# Minibinder replacements against a BrnT family toxin

The target was a BrnT family toxin from Thalassospira.

Target sequence: MYEWDDSKNKLNAEKHGVAFEQMERFDWDTAFIIPDDRHTELRWFAIGFIGHRVYAVAFAERGDKVRIISLRKANKREQKRYSDVQT

Starting minibinder: MRRRRIKRFFRRLRRLYRRGRLSIEEVVEELRRNFPEEEAEEAIREFRRIRRRYGKSSSDFSIYLSLTAALNTVLYLQ

This is the structural model for those sequences.
Amino acid sequence: MYEWDDSKNKLNAEKHGVAFEQMERFDWDTAFIIPDDRHTELRWFAIGFIGHRVYAVAFAERGDKVRIISLRKANKREQKRYSDVQT
Amino acid sequence: MRRRRIKRFFRRLRRLYRRGRLSIEEVVEELRRNFPEEEAEEAIREFRRIRRRYGKSSSDFSIYLSLTAALNTVLYLQ
Repeated sequence: MYEWDDSKNKLNAEKHGVAFEQMERFDWDTAFIIPDDRHTELRWFAIGFIGHRVYAVAFAERGDKVRIISLRKANKREQKRYSDVQT
Repeated sequence: MRRRRIKRFFRRLRRLYRRGRLSIEEVVEELRRNFPEEEAEEAIREFRRIRRRYGKSSSDFSIYLSLTAALNTVLYLQ
């Protein structure tokens, strides 16, 4: 289901302390999802749980696969947005 | 009132998705069934707008992304 560039995964892990493999645990059922039209490439932005923490993921659809662009812990503003939607 | 209706709808949407029963036709029908006409048509317009730009796949997951994003945009972000 997921794909990514291995070098970008390594950079993401260096920058954010999170490897793209963690997406296997991402909870799509409760995720907050919006389109990201700010780029020429069509992307999605989602906020959701991996384990007990909330993460932010940028991704694109590539055929039947999800191409992971970035993954990091959600910041405080994003955590609040997610909490507001869930309550 | 609107938020309560949205939460009920998301629970139903997640159920349909888990069961592999999410189609464009079912999404439109469920929106009309669960929301007043004006709200349903607003959500349907946004869902169709997103599908026109993003919807190259008919997979349940692709439809789930588009619908969830439409609802988040229409019902939560404004």

All structures and binding effects were predicted by computation, and none was measured.

## Y76M

In the starting design, which served as the first baseline, Tyr76 on the binder's fourth helix rested against target Val85. Replacing it with methionine was predicted to weaken binding, and the baseline was kept. Met76 still reached Val85, so the flexible chain may have covered this hydrophobic residue less effectively than a ring.

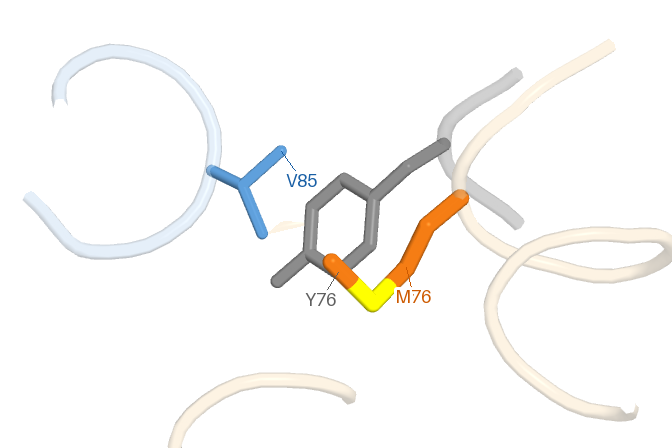
Y76M beside target Val85, with the old side chain gray, the new one orange and target residues blue. Dashes in these pictures mark polar contacts in a single prediction; the text follows the consensus of the predictions, so the two can differ.

## Y54Q

Binder Tyr54, on the third helix, lay against target Pro35, Leu42, Arg43 and Trp44 and hydrogen-bonded to the backbone of Asp36 and Arg43. Glutamine here was computed to be favorable, and the mutant became the baseline.

Gln54 kept the Trp44 contact and took over from binder Ser62 as the hydrogen-bond partner of target Glu61. Binder Arg53 gained hydrogen bonds to the backbone of target His39 and Thr40. Removing the ring probably let the helix settle better against that loop.

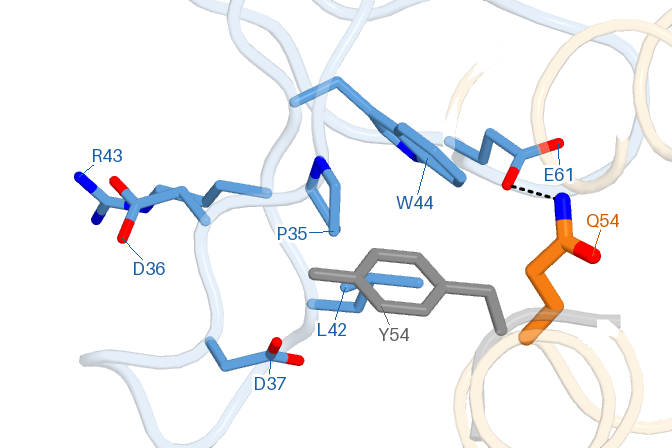
Y54Q with target Pro35, Asp36, Asp37, Leu42, Arg43, Trp44 and Glu61.

## F61Y, Y64T and L65A

All three replacements fell on the fourth helix. Binder Phe61 touched target Met1, Trp28 and Val66, while Tyr64 hydrogen-bonded to the backbone of target Trp28 and Asp29. Binder Leu65 sat among target Ile33, Trp44, Phe59 and Glu61.

The mutant was predicted to destabilize the complex severely and was dropped. It could not be placed reliably on the target. Shrinking two side chains and adding a hydroxyl to another plausibly disrupted a hydrophobic core, although the individual effects were not separable.

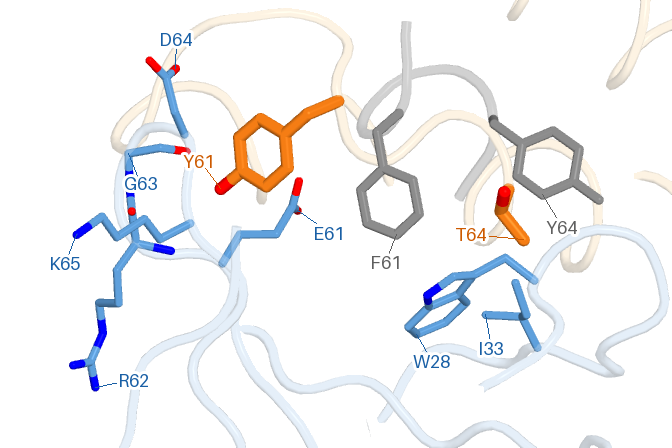
F61Y and Y64T, laid onto the earlier design's pose, with target Trp28, Ile33 and Glu61 through Lys65.

## Y64F, L75F and Y76F

Binder Tyr64 bonded to the backbone of target Trp28 and Asp29, Leu75 had no lasting partner, and Tyr76 now touched target Phe32 and Val85. Phenylalanine at all three positions was expected to enhance affinity, and the replacements were carried forward.

Phe64 traded its hydrogen bonds for packing against target Trp28, which binder Leu65 also reached. Phe76 retained Val85, and Phe75 stayed off the interface. These surfaces may suit purely nonpolar rings, but no replacement was tested alone.

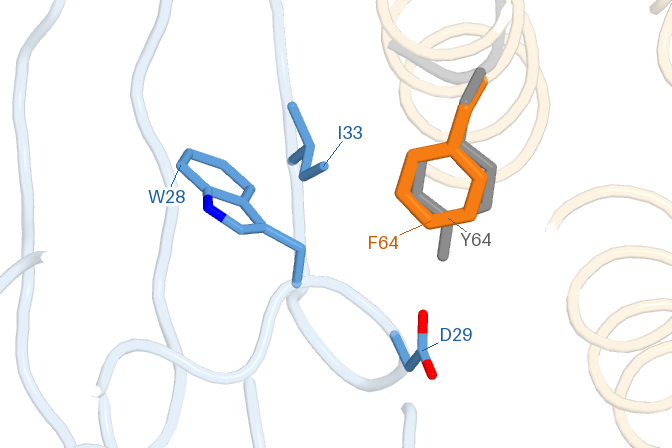
Y64F with target Trp28, Asp29 and Ile33.

## N34Y, R49E and L65A

Binder Asn34, on the second helix, made no consistent contact, and Arg49 formed a salt bridge with target Asp37. Binder Leu65 nestled among target Trp28, Ile33, Trp44, Phe59 and Glu61.

This combination was predicted to be strongly deleterious and was discarded. No dependable binding pose emerged. Glutamate at position 49 would be expected to repel Asp37, and alanine at 65 to leave a cavity, so either could have contributed.

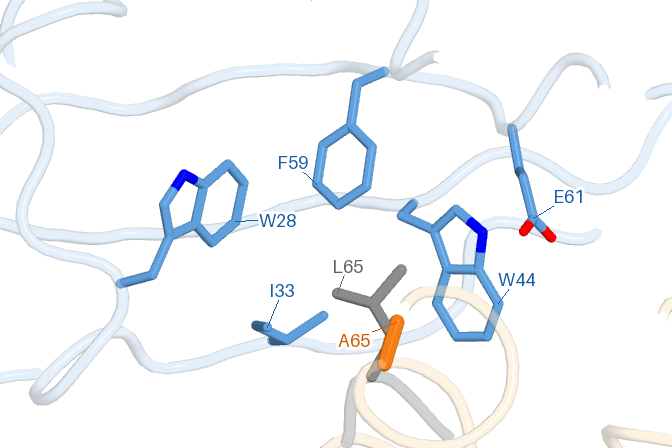
L65A with target Trp28, Ile33, Trp44, Phe59 and Glu61.

## E46Q, Q54Y and F76Y

This mutant restored two original tyrosines and removed the charge of binder Glu46, which lay clear of the target. Binder Gln54 had touched target Leu42 and Trp44 and bonded to Glu61, while Phe76 had touched target Val85.

A large reduction in affinity was predicted, and the baseline stood. Gln46 made no contact and Tyr76 kept Val85. Tyr54 again spread over target Pro35, Leu42, Arg43 and Trp44, but binder Arg49 lost its salt bridge and Arg53 its backbone hydrogen bonds. This mirrored Y54Q and suggested that the ring hindered the nearby arginines.

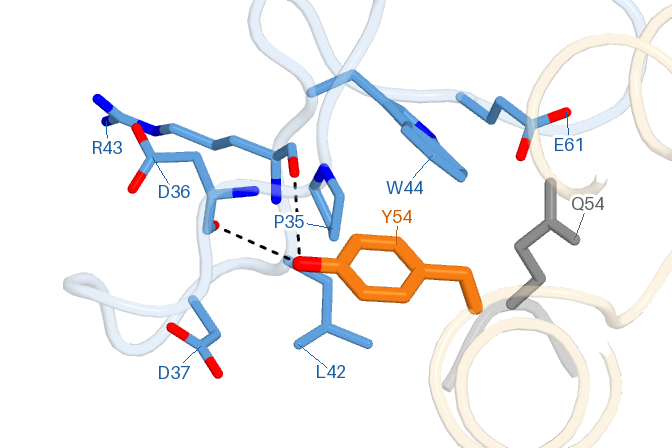
Q54Y with target Pro35, Asp36, Asp37, Leu42, Arg43, Trp44 and Glu61.

## S66E

Binder Ser66, on the fourth helix, only grazed target Trp44. Glutamate was computed to be highly unfavorable and was not retained. Glu66 pressed against Trp44, and binder Ala69 lost contact with target Ile33. The likely costs were crowding and the partial burial of a charge beside an aromatic ring, not far from target Glu61.

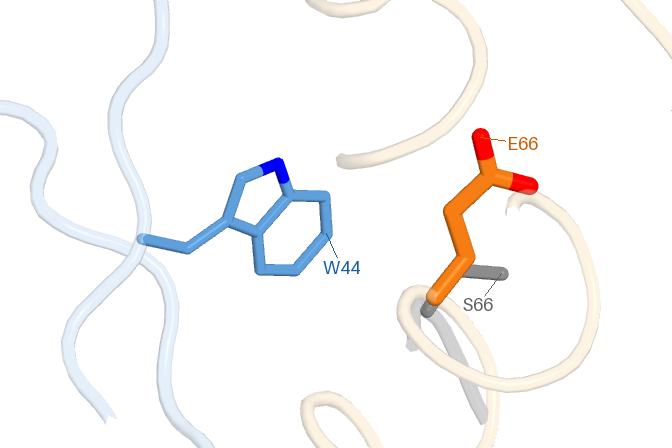
S66E beside target Trp44.

## F10K, L67V and T73I

Binder Phe10 and Leu67 had no persistent partners, and Thr73 made marginal contact with target Ile34 and Pro35. The mutant was predicted to strengthen binding and became the baseline.

Ile73 now rested on target Pro35, while Lys10 brushed target Val85 and Val67 stayed off the interface. A nonpolar side chain against the proline ring was a plausible source of the gain, though it was not isolated, and binder Leu65 and Ala69 lost some packing.

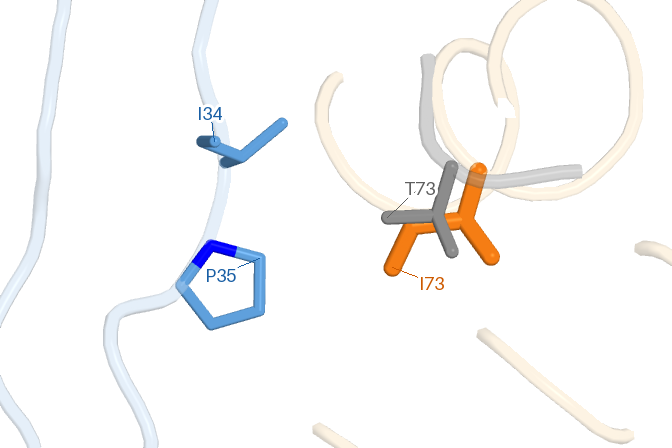
T73I with target Ile34 and Pro35.

## K10Q, I50F and F61W

Binder Lys10 brushed target Val85, Ile50 leaned on target Trp44, and Phe61 touched target Trp28 and Val66. Together, the replacements were predicted to weaken binding greatly, and they were rejected.

Gln10 made no contact, Phe50 added target Pro35, and Trp61 kept its predecessor's partners. However, binder Phe64 lost target Trp28, and Gln54 lost target Leu42. The larger rings may have displaced their neighbors, but the contacts did not clearly explain so large an effect.

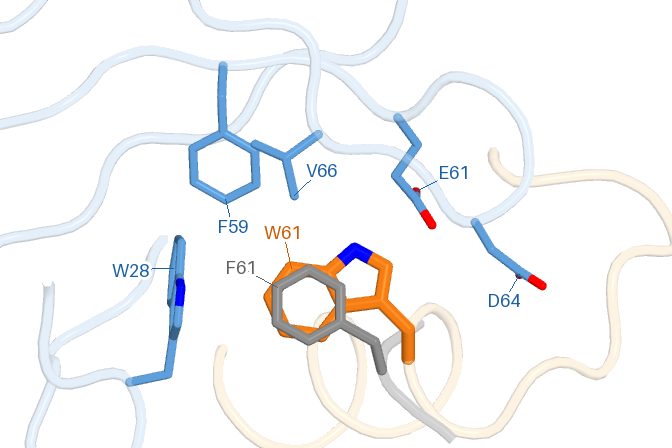
F61W with target Trp28, Phe59, Glu61, Asp64 and Val66.

## L65A, N72I and L77Q

Binder Leu65 contacted target Ile33, Trp44, Phe59 and Glu61. Binder Asn72 and Leu77 both touched target Phe32, and Asn72 also hydrogen-bonded to the backbone of target Ile33.

The mutant was expected to reduce affinity sharply and was set aside. Ala65 fell short of Phe59 and Glu61, Ile72 could not form the hydrogen bond, and Gln77 disengaged. Each replacement removed an interaction, so the loss may have been cumulative.

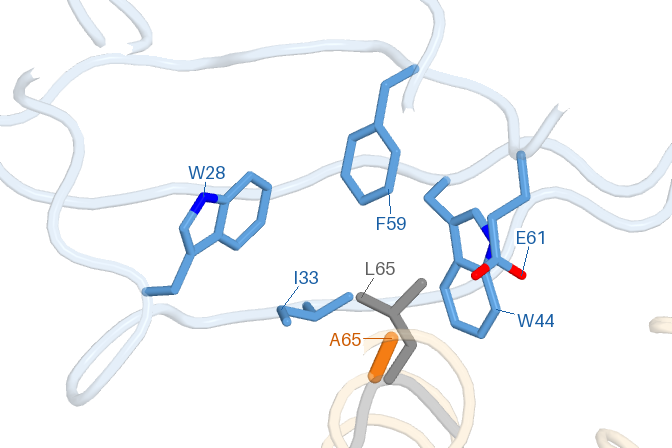
L65A with target Trp28, Ile33, Trp44, Phe59 and Glu61.

## Y17F

Binder Tyr17, on the first helix, had no regular contact with the target. Removing its hydroxyl was predicted to be neutral, and the baseline was unchanged. Phe17 only skimmed target Asp29, consistent with a peripheral position where the hydroxyl contributed little.

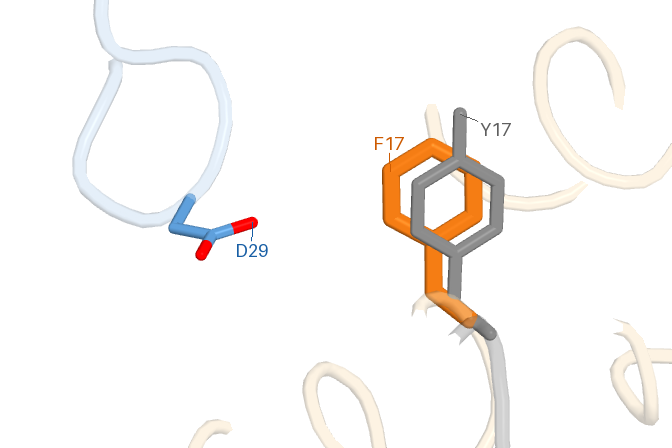
Y17F near target Asp29.

## R3L, R18K and Q54F

Binder Arg3 lay against target Thr87 and bonded to its backbone, and Arg18 formed a salt bridge with target Asp29. Binder Gln54 touched target Leu42 and Trp44 and bonded to Glu61.

The mutant was computed to be unfavorable and was not adopted. Leu3 kept only the packing, and Lys18 lost the salt bridge. Phe54 covered target Pro35, Asp36, Asp37, Leu42 and Trp44, but binder Arg53 lost its bond to target Thr40. Broader coverage apparently did not compensate for the missing polar interactions.

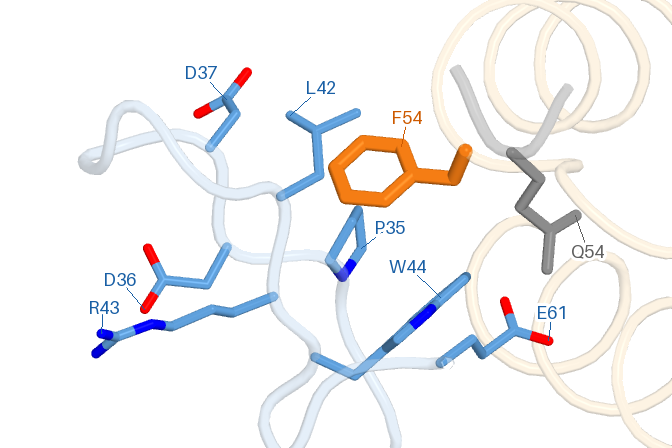
Q54F with target Pro35, Asp36, Asp37, Leu42, Arg43, Trp44 and Glu61.

## L65Y, N72Y and L77M

Binder Leu65 occupied the patch formed by target Ile33, Trp44, Phe59 and Glu61. Binder Asn72 bonded to the backbone of target Ile33 and, like Leu77, touched target Phe32.

Substantial destabilization of the complex was predicted, so the baseline was retained. Tyr65 lost Glu61, Tyr72 bonded to the backbone of target Ala31 instead of Ile33, and Met77 moved to target Ile34. Although the binder's first helix gained polar contacts, the bulky tyrosines may have disturbed the fit of the fourth.

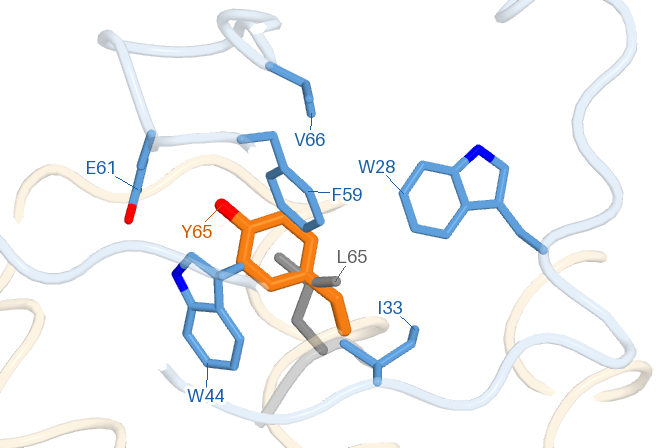
L65Y with target Trp28, Ile33, Trp44, Phe59, Glu61 and Val66.

## R3A, I50L and L65I

Binder Arg3 engaged target Thr87, Ile50 touched target Trp44, and Leu65 contacted target Ile33, Trp44, Phe59 and Glu61. These replacements were expected to leave affinity essentially unchanged and were not kept.

Ala3 lost Thr87, Leu50 added target Pro35, and Ile65 preserved all the leucine's partners. Both aliphatic sites thus seemed to accept an isomer. The Arg3 contact was either dispensable or offset by gains elsewhere.

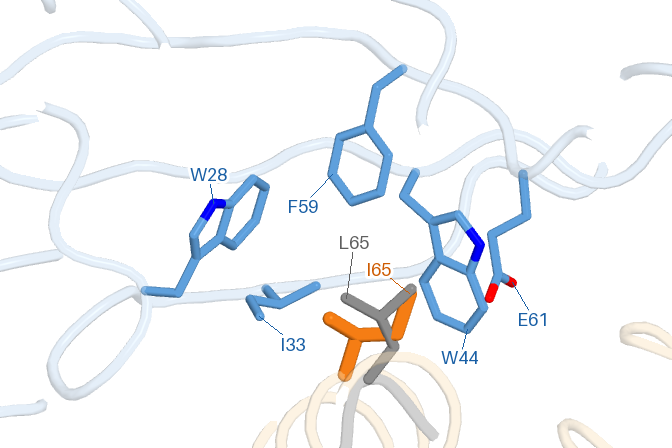
L65I with target Trp28, Ile33, Trp44, Phe59 and Glu61.

## S66A

Binder Ser66 lay at the edge of target Trp44. Alanine was predicted to have no appreciable effect on binding, and serine stayed in the baseline. Ala66 made the same glancing contact. Taken with S66E, this suggested that the site suited a small, uncharged residue and did not need a hydroxyl.

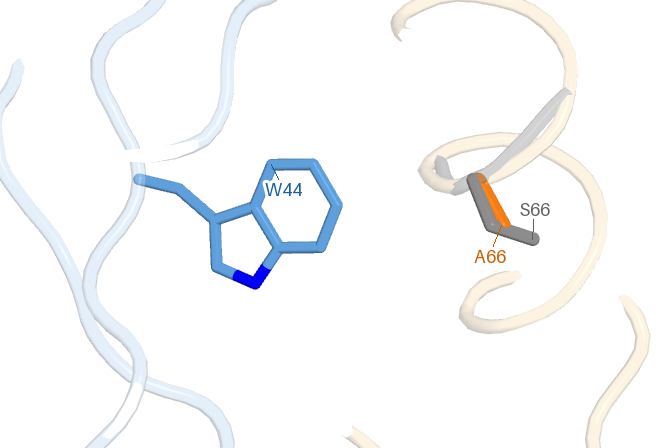
S66A beside target Trp44.

## F61Y, L65Q, S66T and A69Y

Binder Phe61 touched target Trp28 and Val66, and Leu65 contacted target Ile33, Trp44, Phe59 and Glu61. Binder Ala69 sat against target Trp44, which Ser66 grazed.

The mutant was predicted to be severely deleterious and was discarded. Its position on the target could not be modelled with confidence. Polar groups in the hydrophobic core and a large ring in place of alanine were plausible causes, but could not be distinguished.

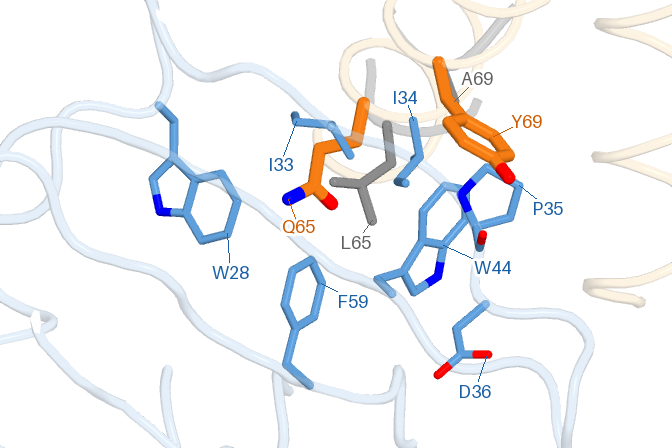
L65Q and A69Y, laid onto the earlier design's pose, with target Trp28, Ile33 through Asp36, Trp44 and Phe59.

## Y17F, E29R, A43L and D60V

Binder Tyr17, Glu29, Ala43 and Asp60, one on each helix, all lacked stable contacts with the target. The mutant was predicted to be beneficial and became the baseline.

Phe17 settled against target Trp28 and Asp29, while the other new residues stayed off the interface. Binder Phe61 gained target Phe59, and Phe64 gained target Asp29 and Ile33. Because Y17F alone had been predicted to be neutral, the gain probably depended on its companions. They may have adjusted helix packing or reduced repulsion from the target's acidic residues, but the contacts left this unresolved.

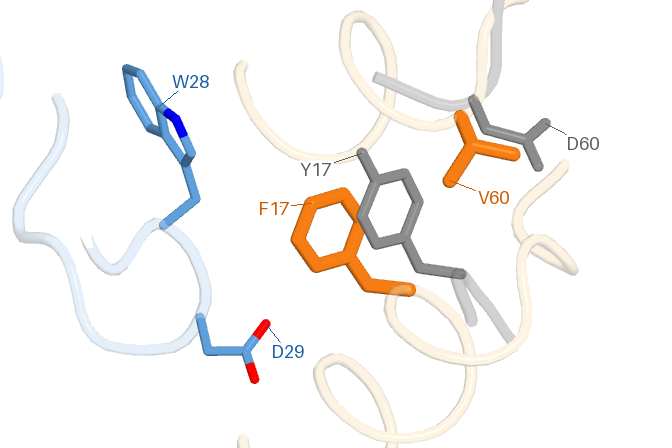
Y17F and D60V with target Trp28 and Asp29.

## Final design

This last mutant was the best overall. It carried F10K, Y17F, E29R, A43L, Y54Q, D60V, Y64F, L67V, T73I, L75F and Y76F. Its interface was modelled with confidence, and it was predicted to bind far more strongly than the starting design.

Final sequence: MRRRRIKRFKRRLRRLFRRGRLSIEEVVRELRRNFPEEEAEELIREFRRIRRRQGKSSSVFSIFLSVTAALNIVFFLQ

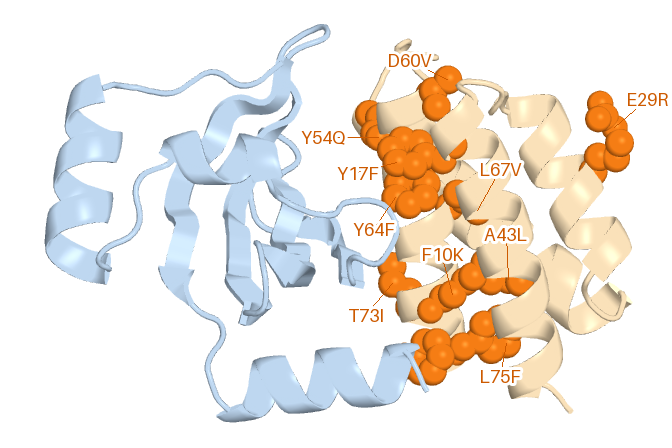
The final complex, with the target pale blue, the binder pale orange and side chains that differ from the start as orange spheres.

## What the predictions favored

The predictions favored a closely fitted, nonpolar fourth helix covering target Trp28, Ile33, Trp44 and Phe59. Its center was binder position 65, where leucine or isoleucine was accommodated, flanked by phenylalanines at 61 and 64. Small residues at 66 and 69 and an aliphatic one at 50 bordered target Trp44. Farther along, binder Asn72 bonded to the backbone of target Ile33, Ile73 met target Pro35, and Phe76 met target Val85.

Around this core, the favored side chains were polar. Binder Arg18 paired with target Asp29, and Arg49 and Arg53 with target Asp37. Glutamine at 54 bonded to target Glu61 and apparently left Arg53 room to reach the backbone of target His39 and Thr40.

The predictions argued most directly against tyrosine at binder position 54, glutamate at 66 and methionine at 76. They also disfavored every mutant with alanine, glutamine or tyrosine at 65, a larger ring at 61, or a replacement of Arg18, Arg49 or Asn72, although those changes were only tested in combination. A side chain that touched more of the target did not reliably improve predicted binding, particularly when neighboring interactions were lost.